# Tuning a nanobody against a bacterial DUF503 protein

The target is a bacterial DUF503 domain-containing protein. The nanobody sits mainly along one of its helices, reaching onto the neighboring strands and a short loop.

Target sequence: MHVGTCEIRLRLHQIDSLKAKRGICKSLVAQLRNRFNVSVSEVEHLDSKEYLGLGIGSVSSSKAVIDQSFMRILEVLSDDRRFEVEDYAQTYL

Starting nanobody: QVQLQESGGGLVQAGGSLRLSCAASGTTVSDYGNGWYRQAPGKQREWVAGILRNGNTFYADFVKGRFTISRDNAKNTVFLQMNSLKPEDTAVYYCNRGDLSLPYGLGPWGKGTQVTVSS

In silico complex, binder last:
Amino acid sequence: MHVGTCEIRLRLHQIDSLKAKRGICKSLVAQLRNRFNVSVSEVEHLDSKEYLGLGIGSVSSSKAVIDQSFMRILEVLSDDRRFEVEDYAQTYL
Amino acid sequence: QVQLQESGGGLVQAGGSLRLSCAASGTTVSDYGNGWYRQAPGKQREWVAGILRNGNTFYADFVKGRFTISRDNAKNTVFLQMNSLKPEDTAVYYCNRGDLSLPYGLGPWGKGTQVTVSS
Repeated sequence: MHVGTCEIRLRLHQIDSLKAKRGICKSLVAQLRNRFNVSVSEVEHLDSKEYLGLGIGSVSSSKAVIDQSFMRILEVLSDDRRFEVEDYAQTYL
Repeated sequence: QVQLQESGGGLVQAGGSLRLSCAASGTTVSDYGNGWYRQAPGKQREWVAGILRNGNTFYADFVKGRFTISRDNAKNTVFLQMNSLKPEDTAVYYCNRGDLSLPYGLGPWGKGTQVTVSS
């Protein structure tokens, strides 16, 4: 059994308030949970209007399956105009 | 049928460099994200680097600053430039593509290309 995690830092475009950021975060988390079999939440930059820090976790018998899911998530994030993917790091427990 | 074939592996001394190629047929490399994976003896296959459809690149921490993934659309080929190689990089290297139409399973793997780094 493997447990993989990744952390992704998103740079947000022109966000006026933390309330607006929370709306983006809720929408994004729901989209990722509906499309991928992952646990996801905001884990860093909670008080920033400029950044959104996602933490994502997945479990599988195969590291490659987890890796592929994270790459597919990066494709979805990179297609979104509300932000840019600025940093990515992954770790296996 | 989509086919990806890895080449460019070999034996190299630590600190050396190799460039791996992933030639595609039956698909266009710019239509999908692509990744390099590696498998050492007795270990599971692990992700090394990825390049997205838009050209953005991402790397596993253990290769950051040493490896570079790239794509040449005219040659329909994805590359992995491996610099500052270490014995721990010894593995069979595979390429694969992202396909959002597939379930979270993996498609068939090719034979890969062996990279051996001697101390």

Every structure here is predicted, and every binding outcome is computed rather than measured. Numbering runs sequentially along each chain, not by an antibody scheme, and substitutions are always in the binder.

## Design 1: G50L, L52Y, F58M and L106E

In CDR2, G50 grazes target M71, L52 rests on target L74 and E75, and F58 covers target L74, V85 and Y88. In CDR3, L106 lies against target A64, V65 and Q68.

If these four substitutions are made, binding is likely to be far poorer than for the starting nanobody, which stays the best design so far. The variant cannot be placed reliably on the target. Crowding in CDR2 or a charge beside nonpolar residues could be responsible, but neither is isolated.

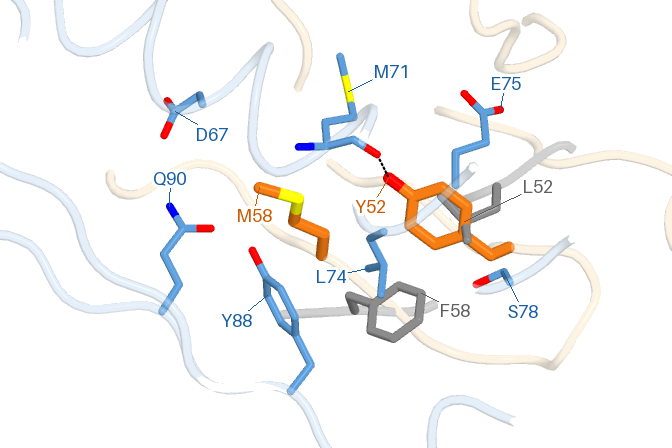
F58M and L52Y near target M71, L74, E75 and Y88, with old side chains gray, new ones orange and target residues blue. Throughout, dashed lines are the polar contacts of just the one model drawn; the text follows the consensus of the predictions, so the two can differ.

## Design 2: G98N

G98 in CDR3 has no lasting contact with the target. With G98N in place, predicted binding rises, and the substitution is kept. The asparagine lies against target M71 and R72, probably filling space that glycine leaves empty.

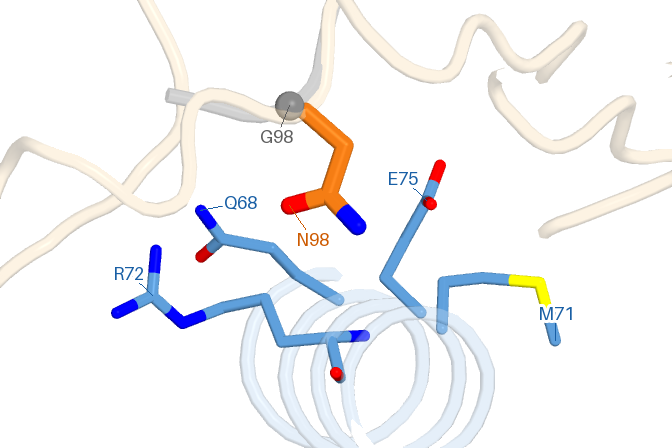
G98N beside target Q68, M71, R72 and E75.

## Design 3: L106I

Binder L106 now leans on target Q68. Compared with the best design so far, L106I is predicted to preserve affinity. Isoleucine touches target V65 and makes a backbone hydrogen bond to target Q68, apparently an even trade. Leucine stays.

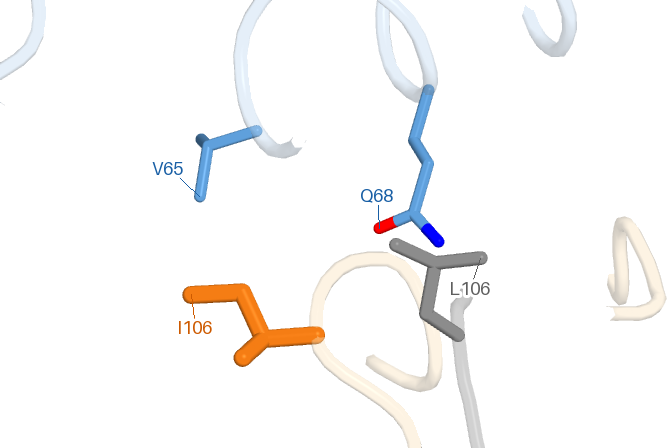
L106I beside target V65 and Q68, with the old binder overlaid on the new pose.

## Design 4: G107D

G107, another CDR3 glycine, has no steady partner on the target. Modelled binding for the G107D variant seems stronger than for the best design so far, so it carries forward.

The aspartate forms a salt bridge with target R72, and pairing that positive charge is the likely benefit. Nearby, binder N96 gains a hydrogen bond to target Q68 and binder Y104 settles against target S69 and R72, while binder L106 loses its packing on target Q68.

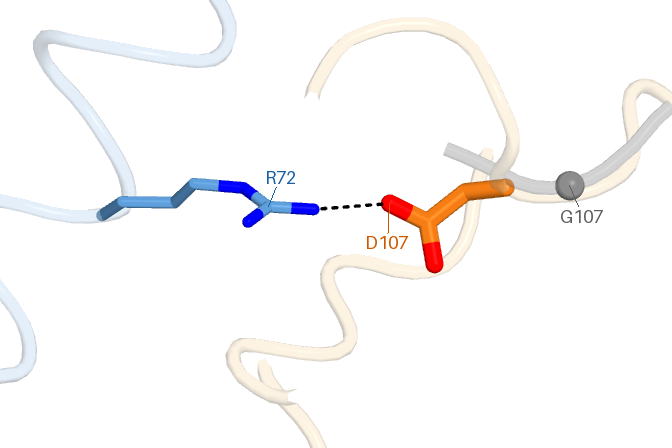
G107D beside target R72.

## Design 5: L52Y

Binder L52 rests on target L74 and E75. For L52Y alone, the prediction is weaker binding than for the best design so far, so it is dropped.

Tyrosine keeps both contacts and adds target M71. Other contacts shift, and binder N96 loses its hydrogen bond to target Q68. The ring may be too bulky here, nudging the rest of the interface out of place.

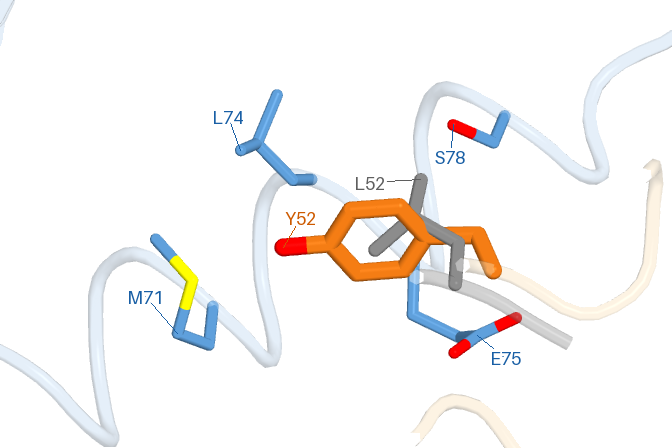
L52Y among target M71, L74, E75 and S78.

## Design 6: R53I

R53 in CDR2 forms salt bridges with target E75 and D79, and also holds that glutamate through packing and a backbone hydrogen bond. Consider R53I, which is expected to leave binding about the same.

Isoleucine keeps the packing and backbone bond but loses both salt bridges, and binder G33 loses its bond to target E75. Those charge pairs seem to add little, perhaps because water competes for them. Arginine stays.

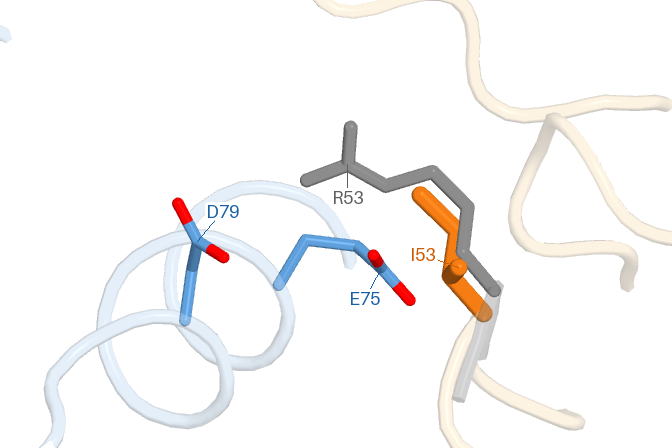
R53I beside target E75 and D79.

## Design 7: F58I

Binder F58 covers the hydrophobic patch of target L74, V85 and Y88, where helix meets strand. If F58I is made, binding is likely to be poorer, so phenylalanine is retained.

Isoleucine leaves that patch and touches target M71 instead. Being hydrophobic is apparently not enough: the site seems to need the ring's reach and flat face.

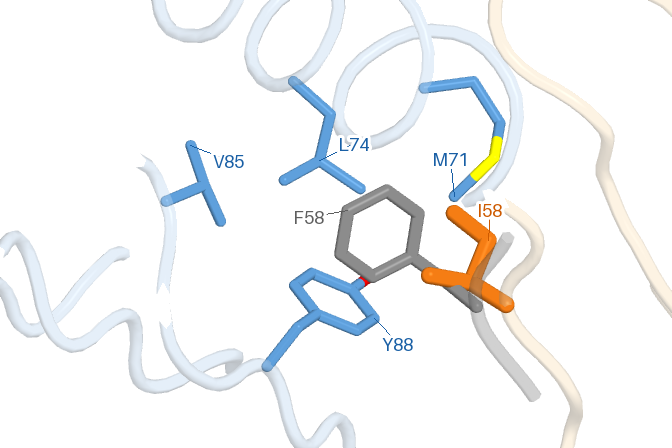
F58I among target M71, L74, V85 and Y88.

## Design 8: R53N, N98G, Y104I and D107A

Binder R53 pairs with target E75 and D79. In CDR3, N98 hydrogen-bonds to target R72, D107 forms a salt bridge with it, and Y104 lies across target F36, S69 and R72. With all four substitutions in place, predicted binding falls sharply, and none is kept.

Binder N53 hydrogen-bonds to target E75, S78 and D79, and binder I104 still packs well. However, G98 only brushes target R72, and A107 has no stable contact. Undoing the gains of designs 2 and 4 is the likeliest cause, though the effects cannot be separated.

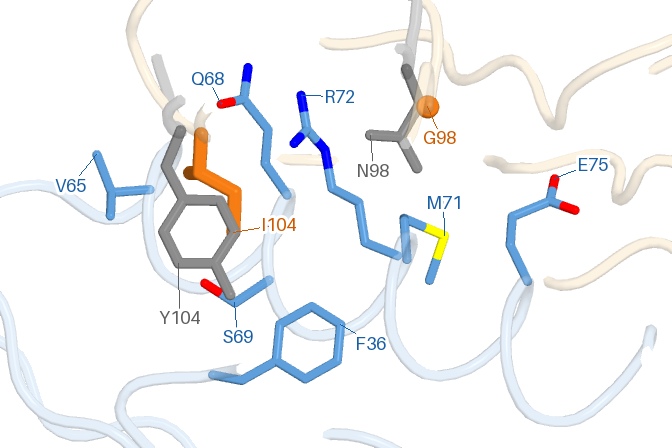
Y104I and N98G near target F36, V65, S69, M71 and R72.

## Design 9: L52V

Binder L52 still sits against target L74 and E75. Compared with the best design so far, L52V is predicted to enhance affinity, and it is adopted.

Valine keeps both contacts. Binder N54 and K64 gain hydrogen bonds to the backbone of target S78 and Y88, respectively, and binder N98 regains target M71. A smaller side chain may let CDR2 sit closer, which would also fit the tyrosine result.

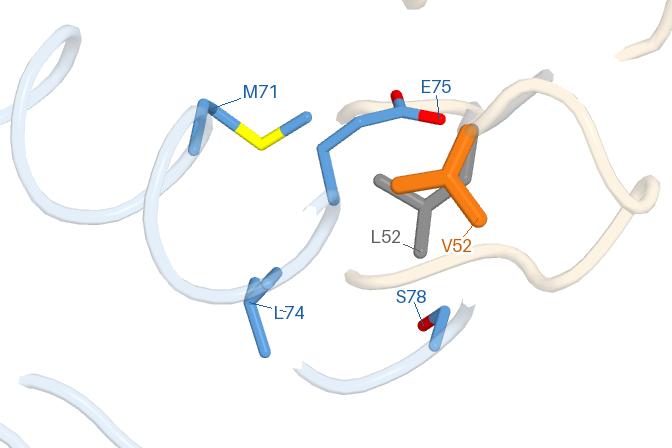
L52V among target M71, L74, E75 and S78.

## Design 10: I51V, V52N, F58L and Y104H

Binder I51 skims target M71, V52 touches target L74 and E75, and F58 covers target L74, V85 and Y88. Binder Y104 lies on target V65, S69 and R72.

Computed binding for this variant seems far weaker than for the best design so far, and it is discarded. No dependable pose emerges to explain why. One guess is that a polar residue at 52 and a missing ring at 58 together spoil the packing around target L74.

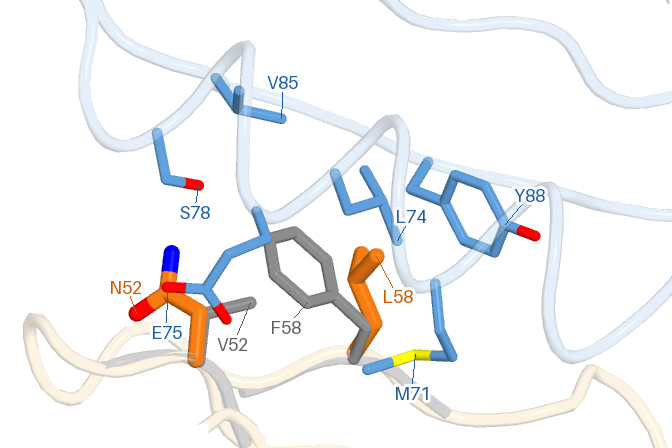
F58L and V52N overlaid on the earlier design's pose, near target L74, E75, V85 and Y88.

## Design 11: N98Q

Binder N98 touches target M71 and R72, hydrogen-bonding to the arginine and to the methionine's backbone. For N98Q, the predicted call is unchanged binding, so asparagine stays. Glutamine keeps the packing without either bond, suggesting that filling this space matters more than bonding within it.

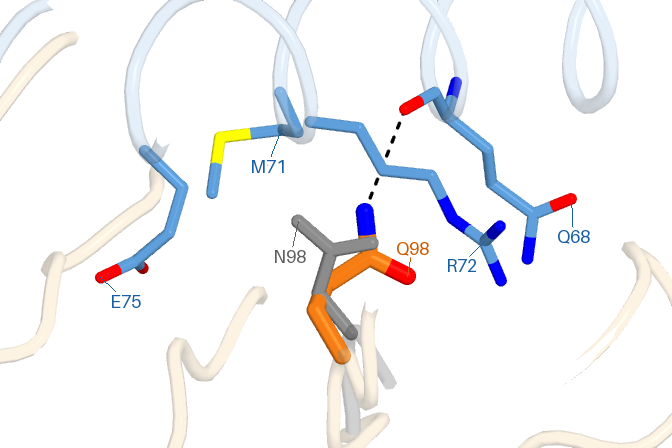
N98Q beside target Q68, M71, R72 and E75.

## Design 12: Y104S

Binder Y104 spreads over target V65, S69 and R72. Consider Y104S, which in the prediction leaves binding about level and is not carried forward.

Serine trades that packing for a hydrogen bond to target S69, while binder K64 loses its bond to target Y88. This ring appears dispensable.

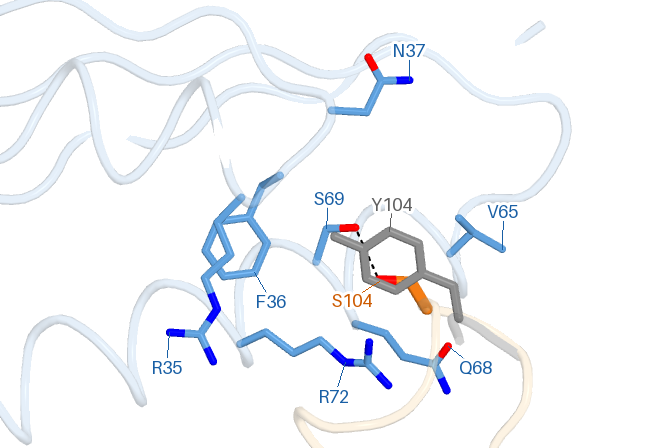
Y104S near target F36, V65, Q68, S69 and R72.

## Design 13: G33A, P103F, Y104E and D107G

G33 in CDR1 makes a backbone hydrogen bond to target E75. In CDR3, P103 grazes target R72, Y104 covers target V65, S69 and R72, and D107 pairs with that same arginine. If these substitutions are made, binding is likely to be poorer, and the set is dropped.

The new A33, F103 and E104 hardly reach the target. Both the backbone bond at 33 and the salt bridge at 107 disappear. The missing bridge is a plausible contributor, but the blame may be shared.

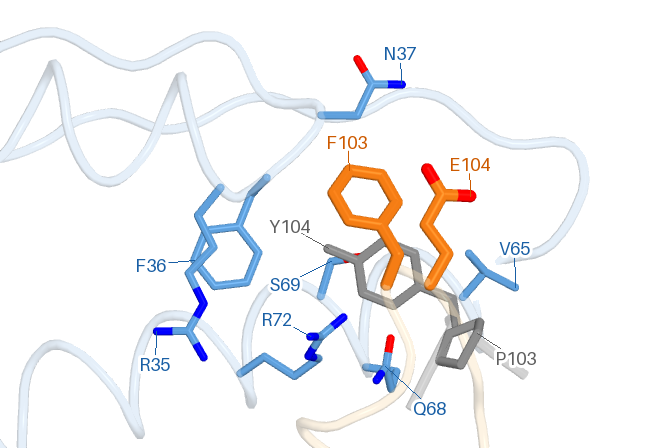
Y104E and P103F near target R35, N37, V65 and R72.

## Design 14: R53Q, N54K, N98T and Y104P

Binder R53 pairs with target E75 and D79, and N54 bonds to the backbone of target S78. Binder N98 engages target M71 and R72, while Y104 rests on target V65, S69 and R72. With these substitutions in place, predicted binding rises, making this the best design so far.

In CDR2, Q53 and K54 keep the bonds involving backbone, although the salt bridges go. In CDR3, T98 keeps the packing and P104 fits against target V65, Q68, S69 and R72. Binder L106 and D107 gain backbone hydrogen bonds to target Q68 as binder N96 loses its own bond there, and framework Y37 meets target D67. Proline may stiffen CDR3 in a suitable shape, but the credit belongs to the group.

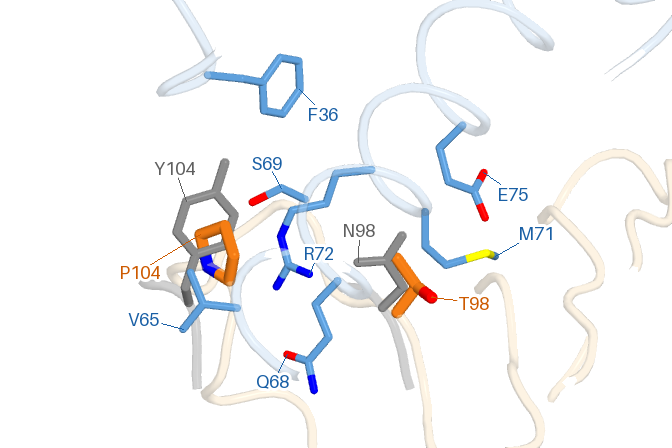
Y104P and N98T near target V65, Q68, S69, M71 and R72.

## Design 15: Y32S

Y32 in CDR1 only brushes target E75. Compared with the best design so far, Y32S is predicted to preserve affinity. Serine is equally peripheral, and in CDR3 some lost packing may be offset by a backbone bond from P104 to target Q68. Tyrosine stays.

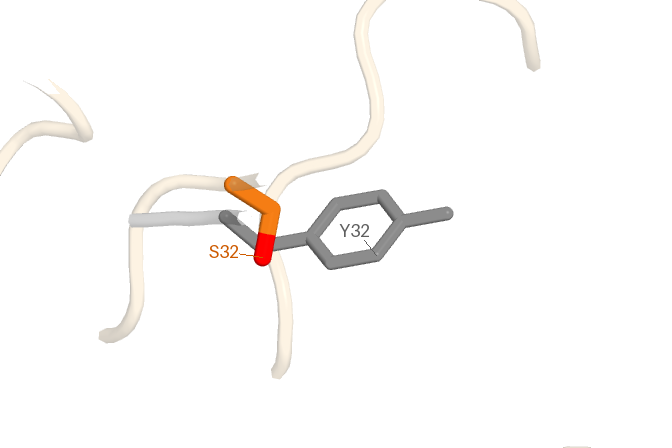
Y32S, with no target residue close enough to draw.

## Design 16: Y32H

Binder Y32 again starts in marginal contact with target E75. Modelled binding for Y32H seems level with the best design so far, so it is not adopted. Histidine also just grazes that glutamate, suggesting this side chain contributes little. Binder T98 loses its packing without evident cost.

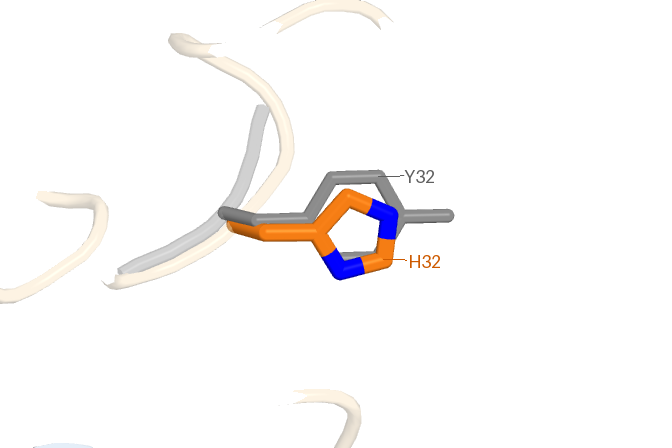
Y32H, with no target residue near enough to show.

## What this target wants from a binder

The best design overall is design 14, predicted to bind far better than the start and with a confidently modelled interface. It carries L52V, R53Q, N54K, G98T, Y104P and G107D.

Final nanobody: QVQLQESGGGLVQAGGSLRLSCAASGTTVSDYGNGWYRQAPGKQREWVAGIVQKGNTFYADFVKGRFTISRDNAKNTVFLQMNSLKPEDTAVYYCNRTDLSLPPGLDPWGKGTQVTVSS

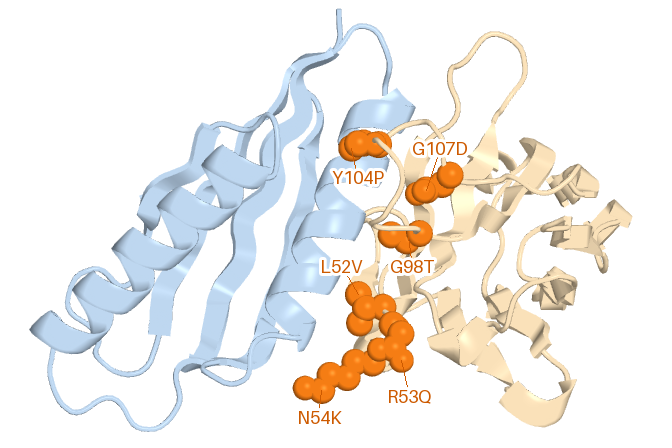
The final complex, with the target pale blue, the binder pale orange and side chains that differ from the start as orange spheres.

The predictions favor a CDR3 that surrounds target R72, with aspartate at 107 for the salt bridge and a modest side chain at 98, such as asparagine, glutamine or threonine. The loop's backbone bonds to target Q68 and R72, with proline at 104 in the best combination.

In CDR2, they favor phenylalanine at 58 over target L74, V85 and Y88, and a small hydrophobic residue, valine, at 52. Framework Q44 meets target H2, and framework W47 lies on target D67, M71, Y88 and Q90, though neither is varied. Binder positions 32, 53, 104 and 106 tolerate the single substitutions tried.

The predictions argue against a bulky ring at 52, losing the ring at 58, glycine at 98, and removing the negative charge at 107.